A nanobody against a LytTR family DNA-binding protein

The target is a LytTR family DNA-binding domain-containing protein from Bacilli, and the sequence used here may be a single domain of it.

Target sequence: MQDEIINNLKYCYDSIIKQKKYAKSLFKFSVNSTTYFIDINDILFIESSHIPHLLTLATVDSKYNFYGKISDIDKDYENLYKISRSCLVNPQNIKKIEFNKREIYLKENFVKKFSLSKSKFLKAYQP

Starting nanobody (VHH): EVQLVESGGGLVRAGGSLRLSCAASLRLSSSSDYVVGWFRQDPGKEREFVAAIFWGRDITSYPDSVKGRFTISKDNARNAVYLQMNNLKPEDTAVYYCAVYLLGGLVRGDADYWGQGTQVTVSS

Backbone model:
Amino acid sequence: MQDEIINNLKYCYDSIIKQKKYAKSLFKFSVNSTTYFIDINDILFIESSHIPHLLTLATVDSKYNFYGKISDIDKDYENLYKISRSCLVNPQNIKKIEFNKREIYLKENFVKKFSLSKSKFLKAYQP
Amino acid sequence: EVQLVESGGGLVRAGGSLRLSCAASLRLSSSSDYVVGWFRQDPGKEREFVAAIFWGRDITSYPDSVKGRFTISKDNARNAVYLQMNNLKPEDTAVYYCAVYLLGGLVRGDADYWGQGTQVTVSS
């Protein structure tokens, strides 16, 4: 009887933690009155568009543009990795890294340059 | 799908002026925010940002290299965007491209569209 109660409490706790973990897996941005929620697992990269303050987010099949700063996103989302001043990637979507060229190959044939200062971390990265 | 066509390029002497036009193939919706930009590219180099207009805010942006000489504007009736280029210098020689960035995005779609480019040549 007490063991059954304890097991039920553990199940409820695990469900709450799973829901909080899922909420942390969403990337949020807004355009005017519309808020977008993107599964971070689907994100390939977020990068500067060369137009000031305009960012491009790419998933496997979609692209989004919104106002923002790479540095703010890097601070707010620990599961996105900043590979240069202008680009964040999701490390889970890296297919290969060519260190001599400083290139990261992502799903859907995207290739992004990374800054030399990131080589040490990327060489130690294990998926 | 948005198709963009640039025009108005050509040969001009240093100190002269040109006006580039970028026409869209379909009406850009007033319910969708977008940014229209001009970029230029020398052979063998990366594209360089030149000017942008933020449609919903009527805010413009320029790098220091063209600020005060170039002006971007829009014409809702013609569904077009213009780049007025004054006091042109030989270093402004490039292929100029217009682009439209859709704020937000389309599910399973692109968020930026590009024209084919127009050549601008500034002779000394």
């Amino acid at each position: 009887m007490q063991d059954e109660i304890i097991n039920n409490l553990k199940y409820c706790y695990d469900s709450i933690i799973k829901q909080k973990k899922y909420a942390k897996s969403l990337f949020k941005f807004s355009v005017n009155s519309t808020t977008y929620f993107i599964d971070i697992n689907d994100i390939l990269f977020i990068e500067s568009s060369h137009i000031p303050h305009l960012l491009t987010l790419a998933t496997v099949d979609s692209k989004y543009n919104f106002y923002g700063k790479i540095s703010d996103i890097d601070k707010d989302y620990e599961n996105l990795y900043k590979i240069s001043r202008s680009c964040l990637v999701n490390p889970q979507n890296i297919k290969k890294i060519e260190f001599n060229k400083r290139e990261i190959y992502l799903k859907e044939n995207f290739v992004k340059k990374f800054s030399l200062s990131k080589s040490k971390f990327l060489k130690a990265y294990q998926p | 799908e948005v198709q963009l066509v640039e025009s108005g390029g050509g040969l001009v002497r240093a100190g002269g002026s040109l006006r580039l036009s970028c026409a869209a193939s379909l009406r850009l919706s007033s319910s969708s925010d977008y940014v229209v930009g001009w970029f230029r590219q020398d052979p063998g180099k990366e594209r360089e940002f030149v000017a942008a207009i933020f449609w919903g805010r009527d805010i413009t942006s320029y790098p220091d290299s063209v600020k005060g000489r170039f002006t971007i504007s829009k014409d809702n009736a013609r569904n077009a965007v213009y780049l007025q280029m004054n006091n042109l210098k030989p270093e402004d020689t490039a292929v100029y491209y217009c682009a439209v960035y859709l704020l937000g995005g389309l599910v399973r779609g692109d968020a930026d569209y590009w024209g084919q480019g127009t050549q601008v040549t500034v002779s000394s």

The site centres on a target strand running from S62 to Y67, a loop from H50 to H53 with L54 beside it, and V31 and N32. At the start, the binder's CDR3 lies along the strand, while binder V35, F39, F49, A52 and Y101 gather around target I51. Numbering is sequential along each chain and follows no antibody scheme. All structures and binding outcomes here are computed, not measured. Each round makes substitutions in the best design so far, called the reference.

1. The binder carrying F54->M/D112->E is predicted to match the reference, here the starting design, in binding the target. In CDR2, methionine rests against target Y67 as phenylalanine does. In CDR3, the glutamate gives up a marginal contact with target N65, and elsewhere binder R57 gains a hydrogen bond to target N32. A flexible hydrophobic side chain seems able to stand in for the phenyl ring, but neither substitution is kept.

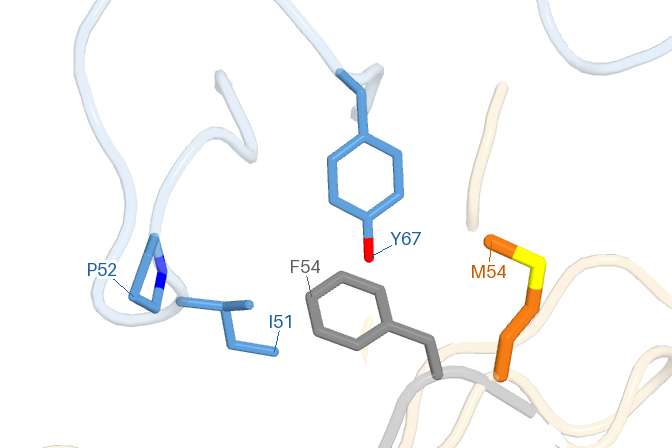
F54->M is shown with the old side chain in gray, the new one in orange, and target I51, P52 and Y67 in blue. Only one of the repeated predictions is pictured each time, with dashes for its possible hydrogen bonds; a bond that most other predictions lack is treated as absent in the text.

2. With F54->W, predicted binding rises. Phenylalanine meets only target Y67, whereas tryptophan also reaches target H53 and L54, so the broader indole probably helps by spanning loop and strand. Binder S61 gains contact with target P52, and binder L106 forms a backbone-to-backbone hydrogen bond with target K63, although binder L103 leaves target Y67 and binder A111 leaves target K63. This design becomes the reference.

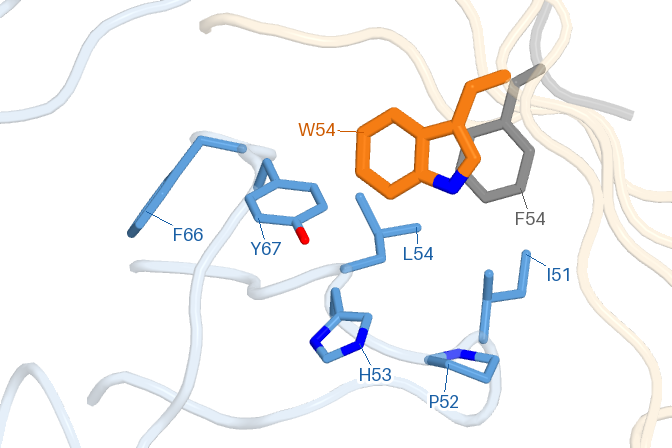
F54->W is shown among target I51, P52, H53, L54, F66 and Y67.

3. S32->N/L102->R does essentially nothing to modelled binding. Binder position 32, in CDR1, has no lasting contact with either side chain. Binder position 102, in CDR3, hydrogen-bonds to target N65 through its backbone, which arginine supplies as well as leucine, and this may be why the added charge is tolerated. The reference stands.

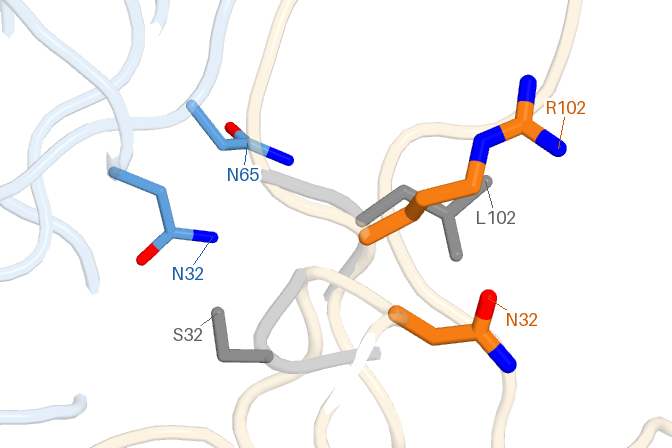
S32->N/L102->R is shown with target N32 and N65.

4. L103->Y is predicted to make a far looser binder. This CDR3 leucine sits against target V31 and N65, while tyrosine meets target L54 instead. Backbone hydrogen bonds from binder L106 to target K63 and from binder A111 to target N65 disappear, and L106 now touches target S62. The larger, stiffer side chain apparently unsettles CDR3 along the strand, and leucine stays.

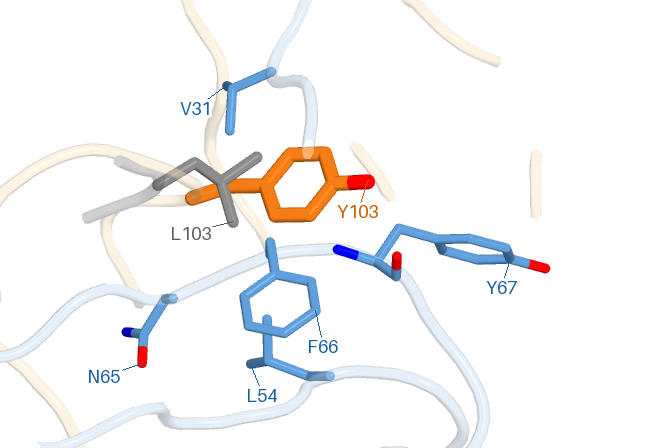
L103->Y is shown with target V31, L54, N65, F66 and Y67.

5. D33->T neither helps nor hurts computed binding. The CDR1 aspartate hydrogen-bonds to target N32, whereas threonine only grazes target V31 and N32. That bond therefore seems to add little, perhaps because water is an equally good partner. The reference keeps aspartate.

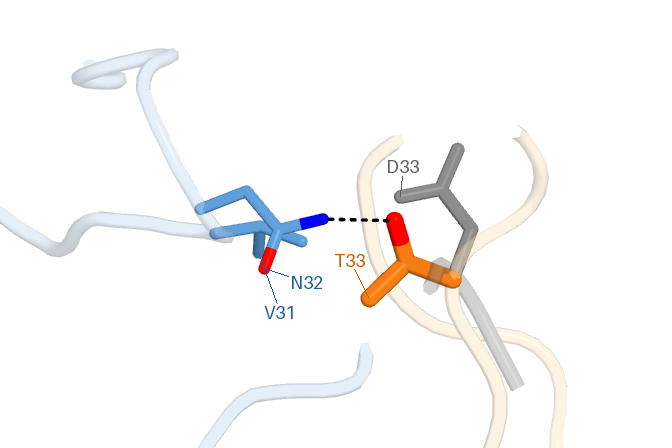
D33->T is shown beside target V31 and N32.

6. Once W54->I is in the sequence, affinity is expected to be lower. Isoleucine holds on to target Y67 but loses target H53 and L54. Binder F49 also leaves target H50, and binder S61 leaves target P52. Gains elsewhere, including binder V35 against target Y67 and a hydrogen bond from binder R57 to target N32, do not compensate. The smaller, branched side chain likely weakens the hold on the target loop, so tryptophan stays.

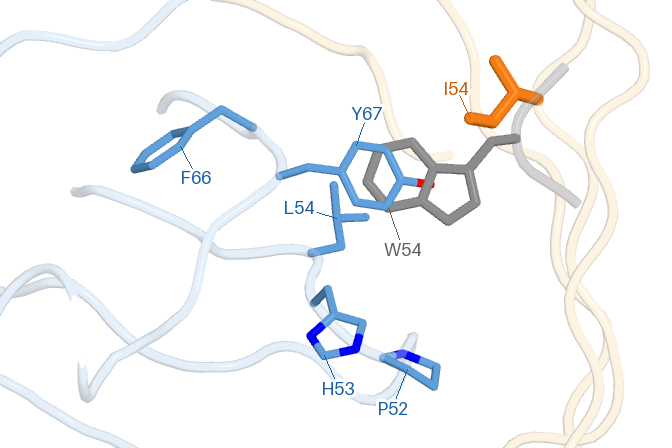
W54->I is shown with target P52, H53, L54, F66 and Y67.

7. The binder carrying G104->A underperforms the reference in predicted binding. This CDR3 glycine makes a backbone-to-backbone hydrogen bond with target N65. Alanine touches target Y64, but that bond is lost, as are the bond from binder L106 to target K63 and the contact of binder F39 with target H50. Even a methyl group seems to interfere with the close approach of the backbones, and glycine is retained.

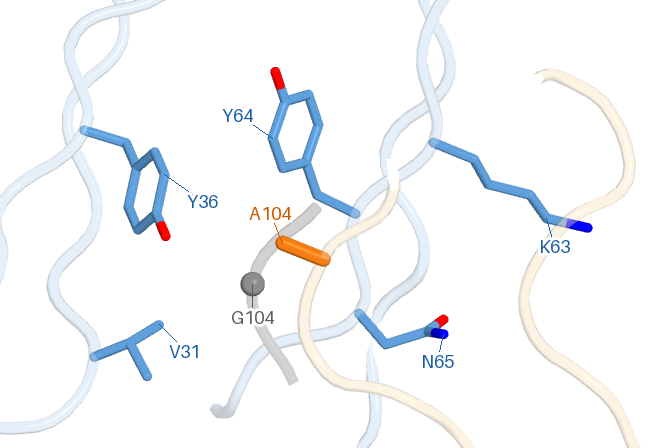
G104->A is shown with target V31, Y36, K63, Y64 and N65.

8. Given A111->F, modelled binding rises. The CDR3 alanine has a backbone hydrogen bond to target N65, while phenylalanine makes no persistent target contact in this model. The contacts do not explain the gain, though the ring might steady CDR3 from within the binder. F111 joins W54 in the new reference.

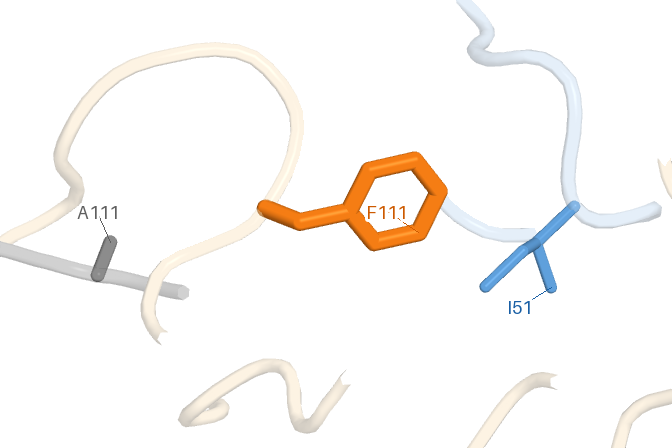
A111->F is shown near target I51, with the old binder laid onto the new pose.

9. D33->N/S61->T leaves predicted binding essentially where it is. Asparagine keeps the CDR1 hydrogen bond to target N32 and adds contact with target V31, while threonine in CDR2 lies against target P52 just as serine does. Taken with round 5, this suggests that binder position 33 needs no negative charge. Neither substitution is carried forward.

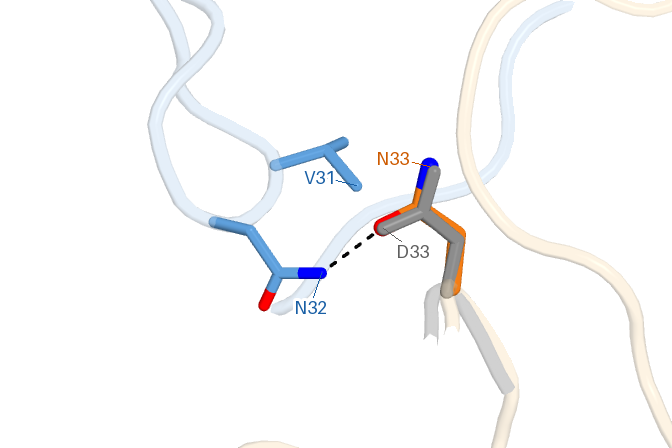
D33->N is shown beside target V31 and N32.

10. D58->N/L106->P is expected to make a tighter binder. Position 58, in CDR2, has no steady target contact before or after. In CDR3, proline lacks an amide hydrogen and gives up the leucine's backbone bond to target K63, setting its ring against target Y64. Neighbouring binder V107 takes over that bond, binder F111 now meets target N65, and binder D33 settles against target N32. The contacts point to proline, which may stiffen the loop in a useful shape, but neither substitution is tested alone. Both enter the reference.

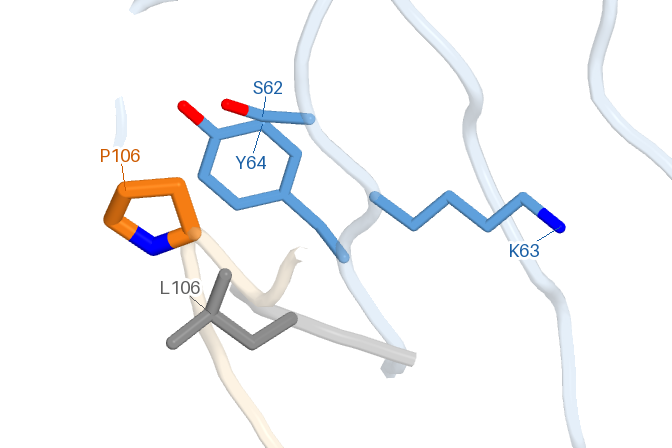
L106->P is shown with target S62, K63 and Y64, with the old binder laid onto the new pose.

11. R57->W/G104->L badly hurts computed binding. In the reference, binder R57 in CDR2 lies against target Y67, and binder G104 pairs with the backbone of target N65. The variant cannot be placed reliably on the target, so its contacts are unknown. Round 7 makes crowding by leucine plausible, but tryptophan may contribute too. Both are discarded.

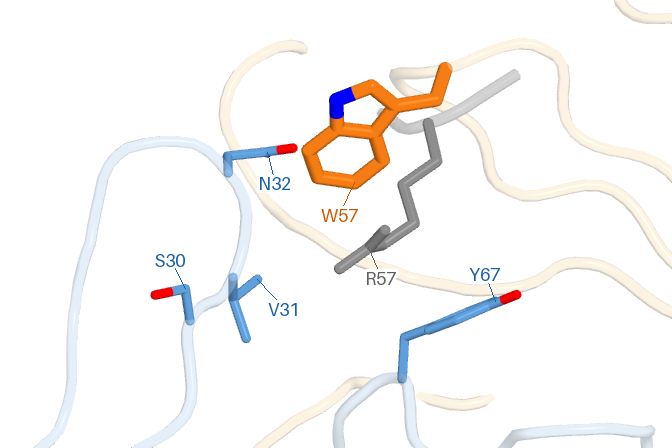
R57->W is shown with target S30, V31, N32 and Y67, with the variant laid onto the earlier design's pose.

12. With L103->Q/G104->T in the sequence, predicted affinity is much lower. Glutamine only brushes target N65, where leucine fits against both it and target V31. Threonine reaches target V31 but loses the glycine's backbone bond. Binder L102 also loses its bond to target N65, and binder F111 comes away from target K63 and N65. Added polarity and branching may together loosen CDR3, which new hydrogen bonds from binder D33 to target N32 do not offset. The reference is unchanged.

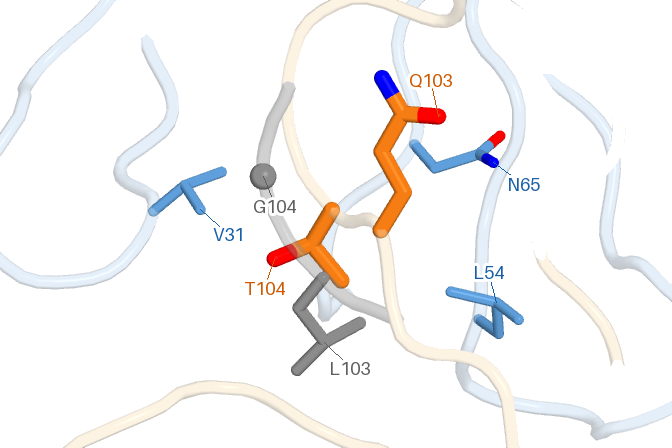
L103->Q/G104->T is shown with target V31, L54 and N65, with the old binder laid onto the new pose.

13. The binder carrying R57->L falls far short of the reference in modelled binding. Leucine still touches target Y67, but the binder shifts on the target. Binder V35 leaves target I51 and binder S61 leaves target P52, while binder Y101 gains a hydrogen bond to target N65. Arginine's length or charge may help set the orientation, although the local contact does not explain so large a loss. Arginine stays.

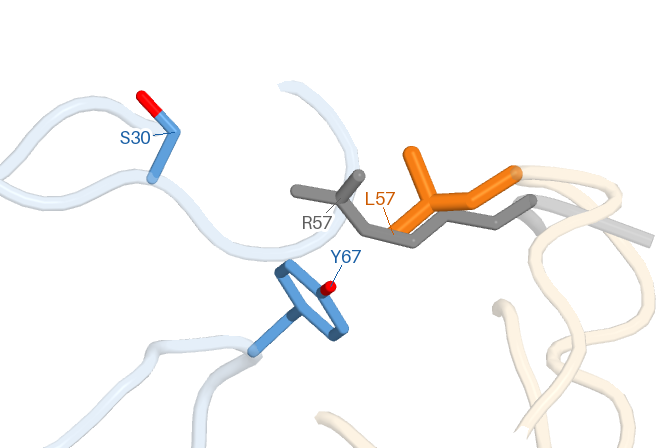
R57->L is shown beside target S30 and Y67.

14. Given G104->Y/P106->S, predicted binding drops steeply. In the reference, the glycine bonds to the backbone of target N65 and the proline rests on target Y64. No dependable bound arrangement emerges for the variant. Tyrosine may obstruct the strand pairing and serine may relax the loop, but their effects cannot be separated. Neither is kept.

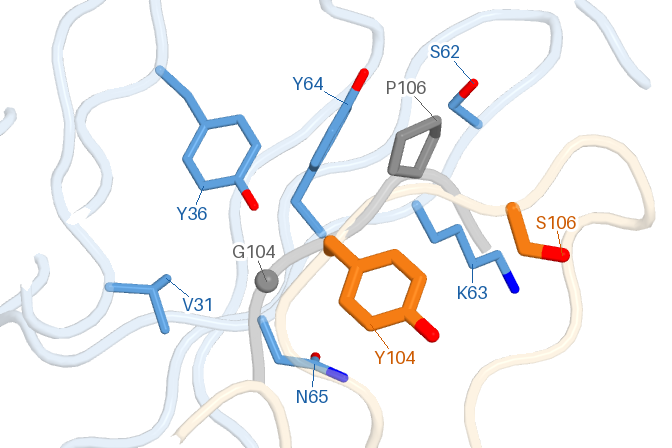
G104->Y/P106->S is shown with target V31, Y36 and S62 through N65.

15. G104->I greatly reduces computed binding. Isoleucine lies against target Y36 and Y64 but loses the backbone bond to target N65. Binder L103 and G105 now pair with the backbones of target N65 and K63 respectively, suggesting that CDR3 slips along the strand to make room. Binder V35 also loses target I51, and binder W54 loses target H53. The new hydrophobic contact apparently cannot repay this rearrangement, and glycine stays.

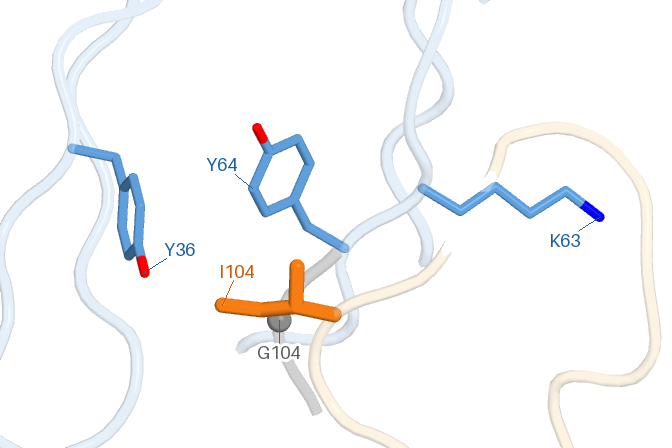
G104->I is shown with target Y36, K63 and Y64, with the old binder laid onto the new pose.

The best design overall is the reference from round 10, carrying F54->W/D58->N/L106->P/A111->F. It is predicted to bind far better than the starting nanobody, and its interface is modelled with confidence.

Final sequence: EVQLVESGGGLVRAGGSLRLSCAASLRLSSSSDYVVGWFRQDPGKEREFVAAIWWGRNITSYPDSVKGRFTISKDNARNAVYLQMNNLKPEDTAVYYCAVYLLGGPVRGDFDYWGQGTQVTVSS

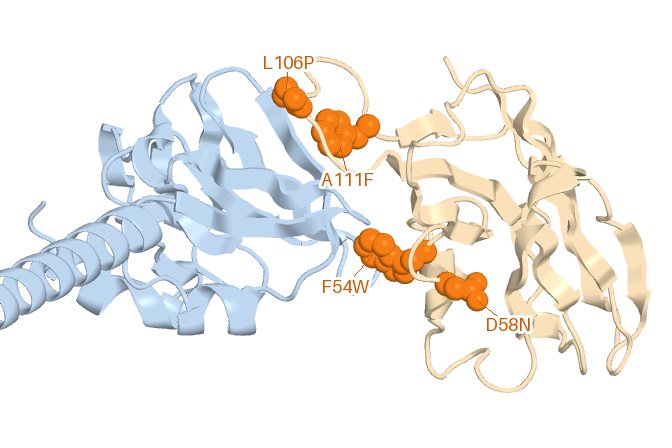
The whole final complex is shown with the target in pale blue, the binder in pale orange, and the side chains that differ from the start as orange spheres.

The predictions favor a binder whose CDR3 backbone pairs closely with the target strand, G104 with target N65 and V107 with target K63. That calls for glycine at binder position 104 and a medium-sized aliphatic side chain, leucine, at 103. Proline at 106, introduced together with N58, covers target Y64, and phenylalanine at 111 ends up against target K63 and N65. In CDR2, the models prefer a large aromatic at 54, where tryptophan spans target H53, L54, F66 and Y67, and arginine at 57. Binder V35, F39, F49, A52 and Y101 form a hydrophobic surround for target I51, though no round tests them, while binder positions 32, 33, 61, 102 and 112 tolerate the substitutions tried without gain. The predictions argue against any side chain at 104, tyrosine at 103, leucine at 57 and a smaller residue at 54, and against gaining side-chain contact at the cost of the backbone pairing with the target strand.